# Tuning a nanobody against an archaeal HEPN domain protein

The target is a HEPN domain-containing protein from a Candidatus Bathyarchaeota archaeon, and the sequence used here may be just one domain of it. The binder is a nanobody.

Target sequence: MDDGKVKKIVESLERASKHIIKASEKTVEDEDFHLSIWHGAAEAEYAAFLLSIYGQLHNFYPEIRHTSNKESSTDDYNGRLSEARSLLSKAIELLGSDSKSAYENVRSAIFILRNIENKFGKDRFIRFSAGKS

Starting nanobody: QVQLQESGGGLVQAGGSLRLSCAASGNISSSTLMGWYRQAPGKEREFVAGILRGYTSYADSVKGRFTISRDNAKNTVYLQMNSLKPEDTAVYYCAAKDFAENKDYWGQGTQVTVSS

Here is the predicted structure of the unmutated complex.
């Protein structure tokens, strides 16, 4: 990947991390929590899109690492958000040396964020164009 | 489960146009990257064009000639291919990559042959 492509991915991952930080400053009852999770996940998904293209990773099916705890109580969502941020930071470190591992870290962060969103309000923001599920 | 069905491939002269379609069955979330990939004989499959929500991206070799678009009502993604070159000859695959569920789906492919 050239430096311009790396820069685009980094910027998207940094925007995702900023949204996650904003979410961690809110309670789950706050509408801004759900919006911040949505934007964080969307930016991470855009980074994954770019990584899959620029890293030639379209044939790789990453194993999402299970964190030790399943979707536990609402009390632990800040721990899950911290984990997602850590994964995105690690992905940035890996972009220059191991784009496959970077991609796996981004995909894992997306899984965490969408899991939180699904539990606490995913359907409020995306369902009217898809109409179900 | 998502099933993908490509259509619109065929034989065309250099400089001509084709439009590929990818009809999706099943639920397609807003976290799903819909994309076109191609594989020429003896080569690895390569990215051609992708769309994620409103973001589009193209391989450098097709920029300005190919356009990806989406019809949500028909649950269908299109690849408009203009100014075709013999180098565009390949099997074209549609893919759906669901980042939220971590699931990837592939169509069976459609042959595009560009004669000189």
């Amino acid at each position: 990947m050239d430096d311009g492509k790396v820069k685009k991915i980094v910027e998207s991952l940094e925007r995702a991390s900023k949204h996650i930080i904003k979410a961690s400053e809110k309670t789950v009852e706050d509408e801004d929590f759900h919006l911040s999770i949505w934007h964080g996940a969307a930016e991470a998904e855009y980074a994954a899109f770019l990584l899959s293209i620029y890293g030639q990773l379209h044939n790789f099916y990453p194993e999402i690492r299970h964190t030790s705890n399943k979707e536990s109580s609402t009390d632990d969502y800040n721990g899950r958000l911290s984990e997602a941020r850590s994964l995105l930071s690690k992905a940035i470190e890996l972009l220059g040396s191991d784009s496959k591992s970077a991609y796996e870290n981004v995909r894992s962060a997306i899984f965490i964020l969408r899991n939180i969103e699904n539990k606490f309000g995913k359907d409020r923001f995306i369902r009217f164009s898809a109409g179900k599920s | 489960q998502v099933q993908l069905q490509e259509s619109g491939g065929g034989l065309v002269q250099a400089g001509g146009s084709l439009r590929l379609s990818c009809a999706a069955s099943g639920n397609i979330s807003s976290s799903t990257l819909m994309g076109w990939y191609r594989q020429a004989p003896g080569k690895e499959r390569e990215f051609v064009a992708g769309i994620l929500r409103g973001y589009t991206s193209y391989a450098d070799s097709v920029k300005g000639r190919f356009t990806i678009s989406r019809d949500n009502a028909k649950n269908t993604v299109y690849l408009q291919m203009n100014s075709l070159k013999p180098e565009d000859t390949a099997v074209y695959y549609c893919a759906a990559k669901d980042f939220a569920e971590n699931k990837d789906y592939w169509g069976q492919g459609t042959q595009v042959t560009v004669s000189s």

Numbering runs sequentially along each chain and follows no antibody scheme. All structures and binding changes here are computed predictions, not experimental observations.

The site is mostly helical. The target offers hydrophobic side chains such as Y46, F49, I53 and I110, charges at E45, R107 and R114, and a loop carrying H58 and Y61. The nanobody meets it with all three CDR loops and part of its framework. The starting design is our first running best.

## Design 1

Q: Is the target predicted to be bound less tightly after changing D to E at position 98?

A: Yes, less tightly. This CDR3 residue only grazes target R107 in either form, but the contacts around it rearrange. Binder D104 loses its salt bridge to R107, and binder S31 and R45 lose hydrogen bonds. New hydrogen bonds to target R107 and Y61 apparently do not compensate, so we keep the starting design.

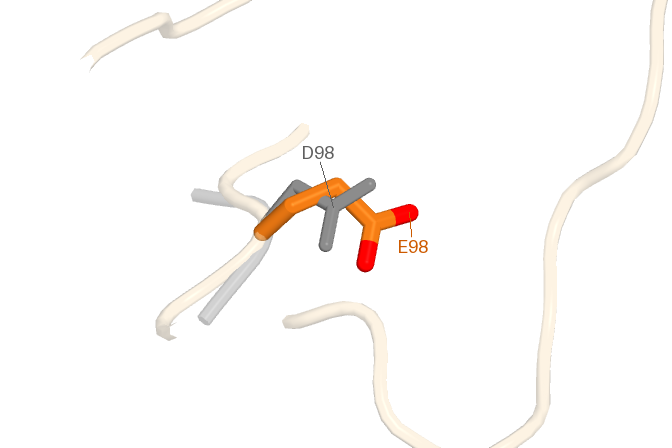
D to E at position 98, with the old side chain gray and the new one orange; target residues, blue in these close-ups, are too distant to appear here. The close-ups each come from a single predicted structure, whose polar contacts are dashed; the text follows the consensus of the predictions, so the two can differ.

## Design 2

Q: If we introduce S to T at position 31, does predicted binding go down?

A: Yes, it drops. In CDR1, S31 hydrogen-bonds to target E45 and R114, while threonine only brushes them. Its extra methyl group may keep the hydroxyl from lining up. Binder D104 also trades its salt bridge with target R107 for a hydrogen bond to Y61. The serine stays.

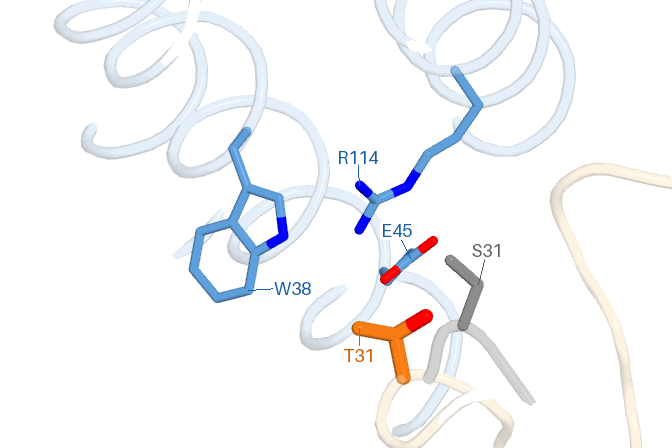
S to T at position 31, beside target W38, E45 and R114.

## Design 3

Q: Is a variant with L to R at position 33, Y to R at 55, F to H at 99 and D to L at 104 expected to keep, gain or lose binding?

A: It is likely to lose a great deal, and it has no reliable pose. Binder L33, Y55 and F99 lay against a largely hydrophobic patch that includes target Y46, F49 and I110, while binder D104 paired with target R107. Making the first three more polar and removing the acid could all hurt, but we cannot divide the blame. None is kept.

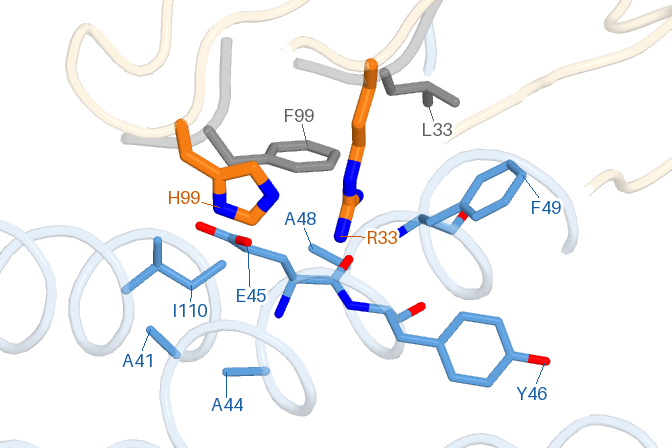
F to H at position 99 and L to R at 33, laid onto the earlier pose near target E45, F49 and I110.

## Design 4

Q: Does the variant with E to R at position 101 and N to D at 102 bind less well than the running best in the prediction?

A: No, it is predicted to bind better. Binder N102 hydrogen-bonded to target Y61 and R107 and rested against I64, whereas aspartate forms a salt bridge with R107. Position 101 goes from having no stable contact to skimming target F111. The new charge pair is a plausible explanation, though the mutations arrive together. Both enter the running best.

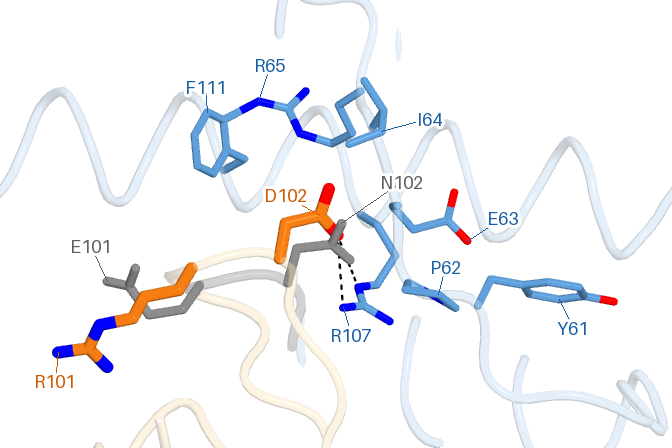
N to D at position 102 and E to R at 101, with target Y61, I64, R107 and F111.

## Design 5

Q: Would one expect predicted binding to weaken after K to I at position 103?

A: No, comparable binding is predicted. Lysine and isoleucine both make only glancing contact with target R107, so this CDR3 side chain seems to contribute little. The running best is unchanged.

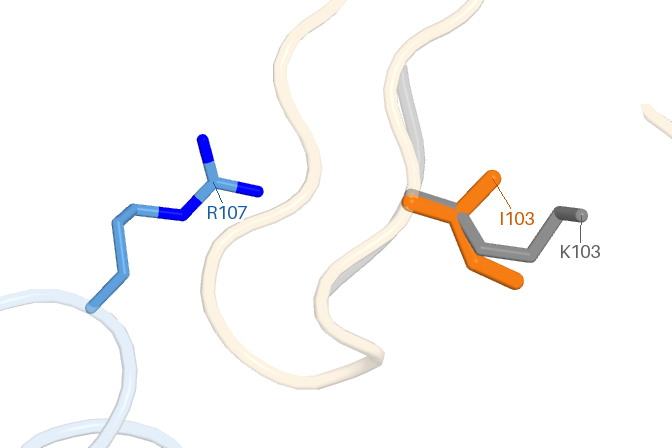
K to I at position 103, near target R107.

## Design 6

Q: Say we engineer G to W at position 50 and D to N at 102. Is the forecast a gain, a loss or no real change in binding?

A: A large loss, with no trustworthy pose. Binder G50 sits at the edge of target F49, where tryptophan may not fit, and asparagine cannot form the salt bridge D102 made with target R107. The starting design docked with N102, which points toward the tryptophan without isolating it. We keep neither.

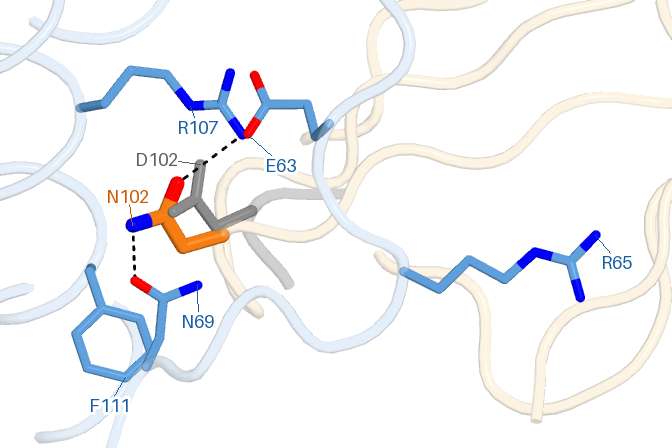
D to N at position 102, with target R65, R107 and F111.

## Design 7

Q: Will the modelled hold on the target loosen after S to Y at position 31, L to N at 52, T to M at 56 and D to M at 104?

A: Yes, greatly, and no dependable pose emerges. Binder S31 hydrogen-bonded to target E45 and R114, binder L52 pressed against target E45 and F49, and binder D104 paired with target R107. Binder T56 was peripheral. Disturbing three contact points at once may be too much, and the set is discarded.

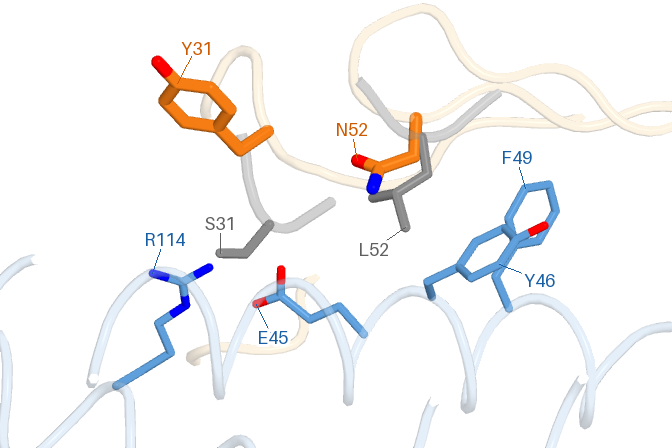
L to N at position 52 and S to Y at 31, laid onto the earlier pose by target E45, F49 and R114.

## Design 8

Q: If we introduce K to I at position 97, does computed binding go down?

A: No, it goes up. In the running best, this CDR3 lysine only grazes target Y103. Isoleucine lightly touches both Y103 and R107, and binder D102 gains a hydrogen bond to target H66. Such small changes do not fully explain the gain, though removing a positive charge near R107 may help. I97 is carried forward.

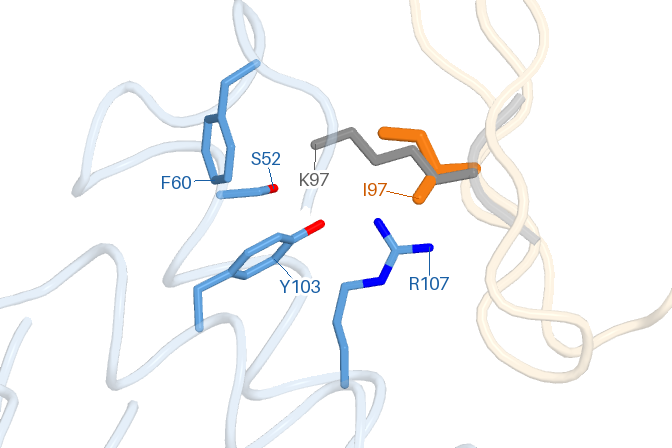
K to I at position 97, among target F60, Y103 and R107.

## Design 9

Q: Is the variant with I to F at position 51 expected to keep, gain or lose binding?

A: It is likely to keep it. Both side chains at this CDR2 position have only marginal contact with target F49, so the ring appears to add nothing at the interface. The running best retains its isoleucine.

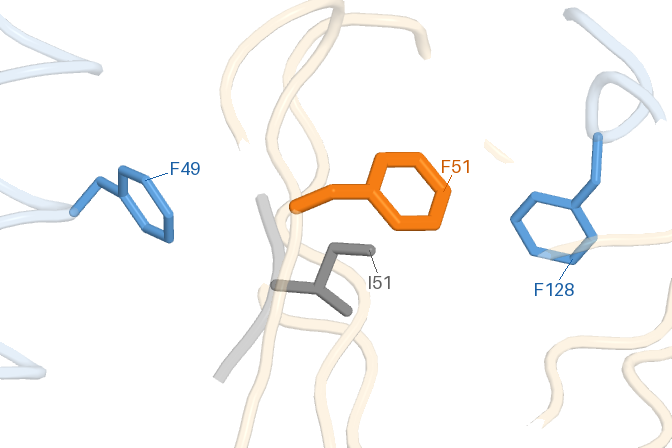
I to F at position 51, with target F49 and F128.

## Design 10

Q: With L to G at position 33, G to P at 50, Y to P at 55 and I to M at 97, does the modelled binder do less well than the running best?

A: Yes, far less well, and its placement becomes uncertain. Binder L33 and Y55 lay against target F49, with Y55 also covering target Y46, while binder G50 and I97 made only light contacts. The mutations strip away packing surface, and the prolines may distort CDR2. No single cause can be picked out, and nothing is kept.

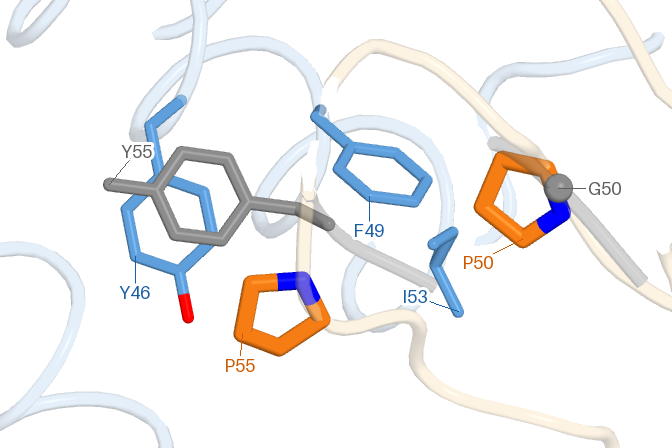
Y to P at position 55 and G to P at 50, laid onto the earlier pose near target Y46, F49 and I53.

## Design 11

Q: Would one expect predicted binding to fall with L to A at position 33, R to T at 53, S to F at 57 and D to L at 102?

A: Yes, the predicted binding is weaker. Binder A33 still reaches target F49, and binder F57 extends its contact from F49 to target Y46, L50 and I53. However, binder R53's salt bridge to target E45 and hydrogen bond to the A42 backbone disappear. Binder L102 leans on target I64, giving up the links to H66 and R107. The extra packing seems not to repay the lost polar contacts, so the running best stands.

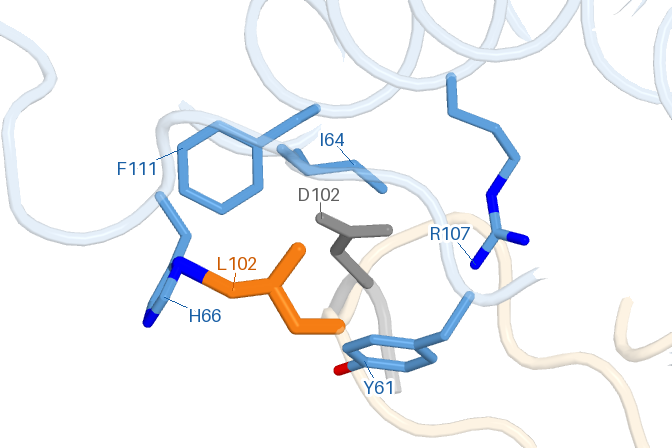
D to L at position 102, with target I64, H66 and R107.

## Design 12

Q: Say we engineer R to L at position 101. Is the prediction a gain, a loss or no real change?

A: No real change. Leucine skims target F111 just as arginine does. This suggests that the gain in design 4 owed more to binder D102 than to the arginine, although losing binder E101 may also have mattered. R101 stays.

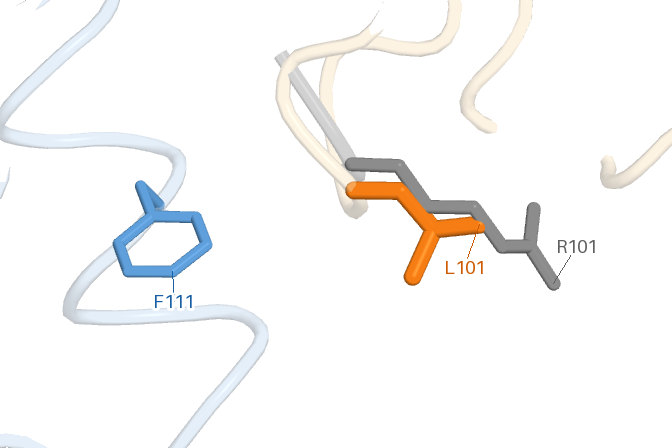
R to L at position 101, next to target F111.

## Design 13

Q: Is the target expected to be held less tightly after S to T at position 31 and R to Y at 53?

A: Yes, less tightly. Binder T31 again loses the hydrogen bonds to target E45 and R114. Binder Y53 hydrogen-bonds to both and lies against target W38 and A42, but gives up arginine's salt bridge to E45. Since the threonine was unfavorable alone, we cannot tell whether the tyrosine helps or hurts. Neither is adopted.

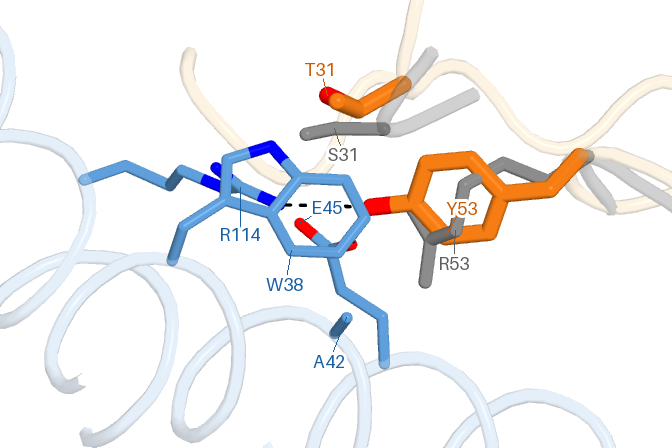
R to Y at position 53 and S to T at 31, with target W38, A42, E45 and R114.

## Design 14

Q: If we introduce L to S at position 33, I to F at 51, G to D at 54 and K to I at 103, does predicted binding go down?

A: No, it goes up, for reasons the contacts do not reveal. Binder S33 meets target F49 as leucine did, position 54 has no stable contact in either form, and positions 51 and 103 remain peripheral. Binder Y55 even loses its contact with F49. The mutations at 51 and 103 were each neutral alone, so S33, D54 or the combination may be responsible. All four join the running best.

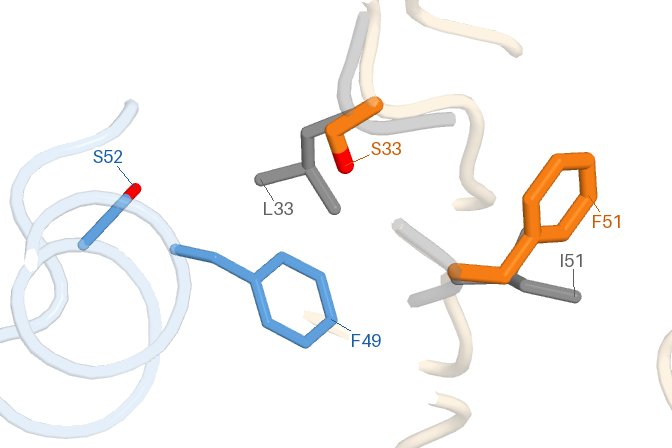
L to S at position 33 and I to F at 51, near target F49 and S52.

## Design 15

Q: Is the variant with F to H at position 99 expected to keep, gain or lose binding?

A: It is likely to lose a lot. Binder F99 nestles against target E45, A48, R107 and I110. Histidine touches target A48 and F49 and makes a backbone hydrogen bond to R107, but no longer packs against E45, R107 or I110. This spot seems to need a nonpolar ring, which a smaller, polar one cannot replace. F99 stays.

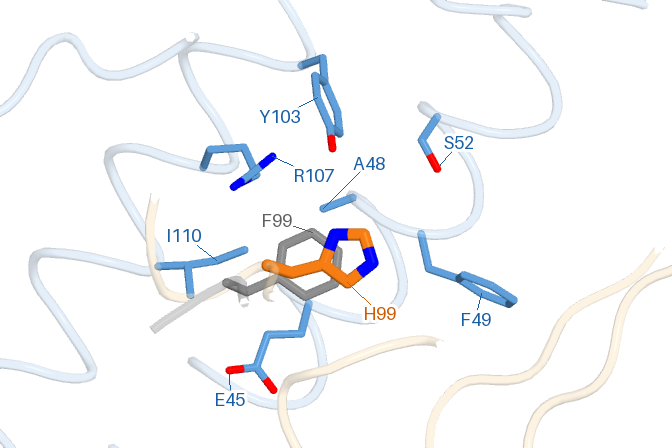
F to H at position 99, surrounded by target E45, A48, F49, R107 and I110.

## Design 16

Q: Does the variant with G to L at position 50 and D to L at 104 bind less well than the running best, as computed?

A: Yes, far less well. Binder L104 loses aspartate's salt bridge to target R107 and its contact with Y61. Binder L50 now presses on target F49, which glycine hardly reached, and the nanobody shifts. Some new contacts form, but binder S31, S33 and Y37 lose their links to target E45, F49 and H58, respectively. Crowding, the missing charge or both could be responsible, and neither mutation is kept.

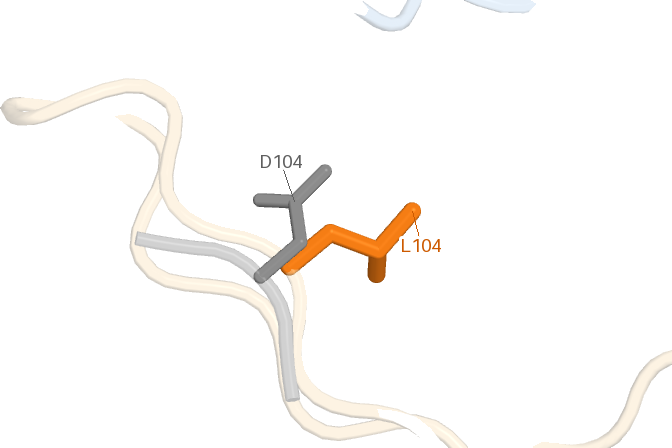
D to L at position 104, with the old binder laid onto the new pose and no target residue close enough to draw.

## The best design

Design 14 is the best overall. It has a confidently modelled interface and is predicted to bind far better than the starting nanobody. It carries L to S at position 33, I to F at 51, G to D at 54, K to I at 97, E to R at 101, N to D at 102 and K to I at 103.

Final nanobody: QVQLQESGGGLVQAGGSLRLSCAASGNISSSTSMGWYRQAPGKEREFVAGFLRDYTSYADSVKGRFTISRDNAKNTVYLQMNSLKPEDTAVYYCAAIDFARDIDYWGQGTQVTVSS

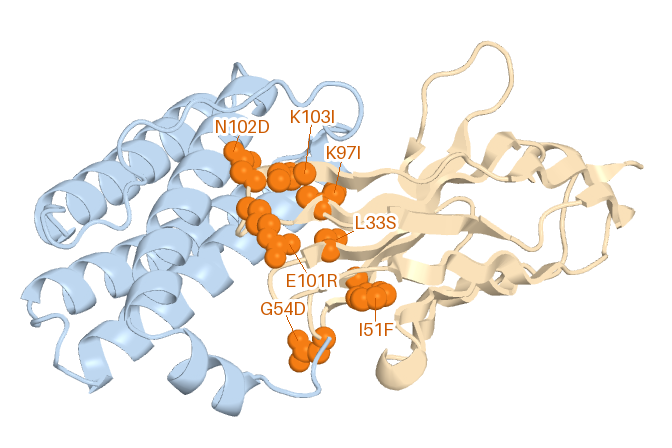
The final complex, with the target pale blue, the binder pale orange and the side chains that differ from the start as orange spheres.

## What this target wants

Around target R107, the predictions favor phenylalanine at binder position 99, flanked by aspartates at 102 and 104 that form salt bridges. The evidence for F99 is direct, while the aspartates were only changed alongside other residues. Isoleucine is preferred over lysine at binder position 97, and aspartate over glutamate at 98.

At target E45, the predictions favor a small hydrogen-bonding serine at binder position 31, and the best design retains its salt bridge from binder R53. Binder S33, L52, Y55 and S57 cover the patch at target Y46 and F49, while framework residues Y37, R45 and W106 hold target H58.

Binder positions 51, 101 and 103 tolerate the hydrophobic swaps tried. The predictions argue against histidine at 99 and threonine at 31. They also suggest caution about replacing G50 or either of those flanking aspartates, since every design that did so fared worse, though always with other mutations present.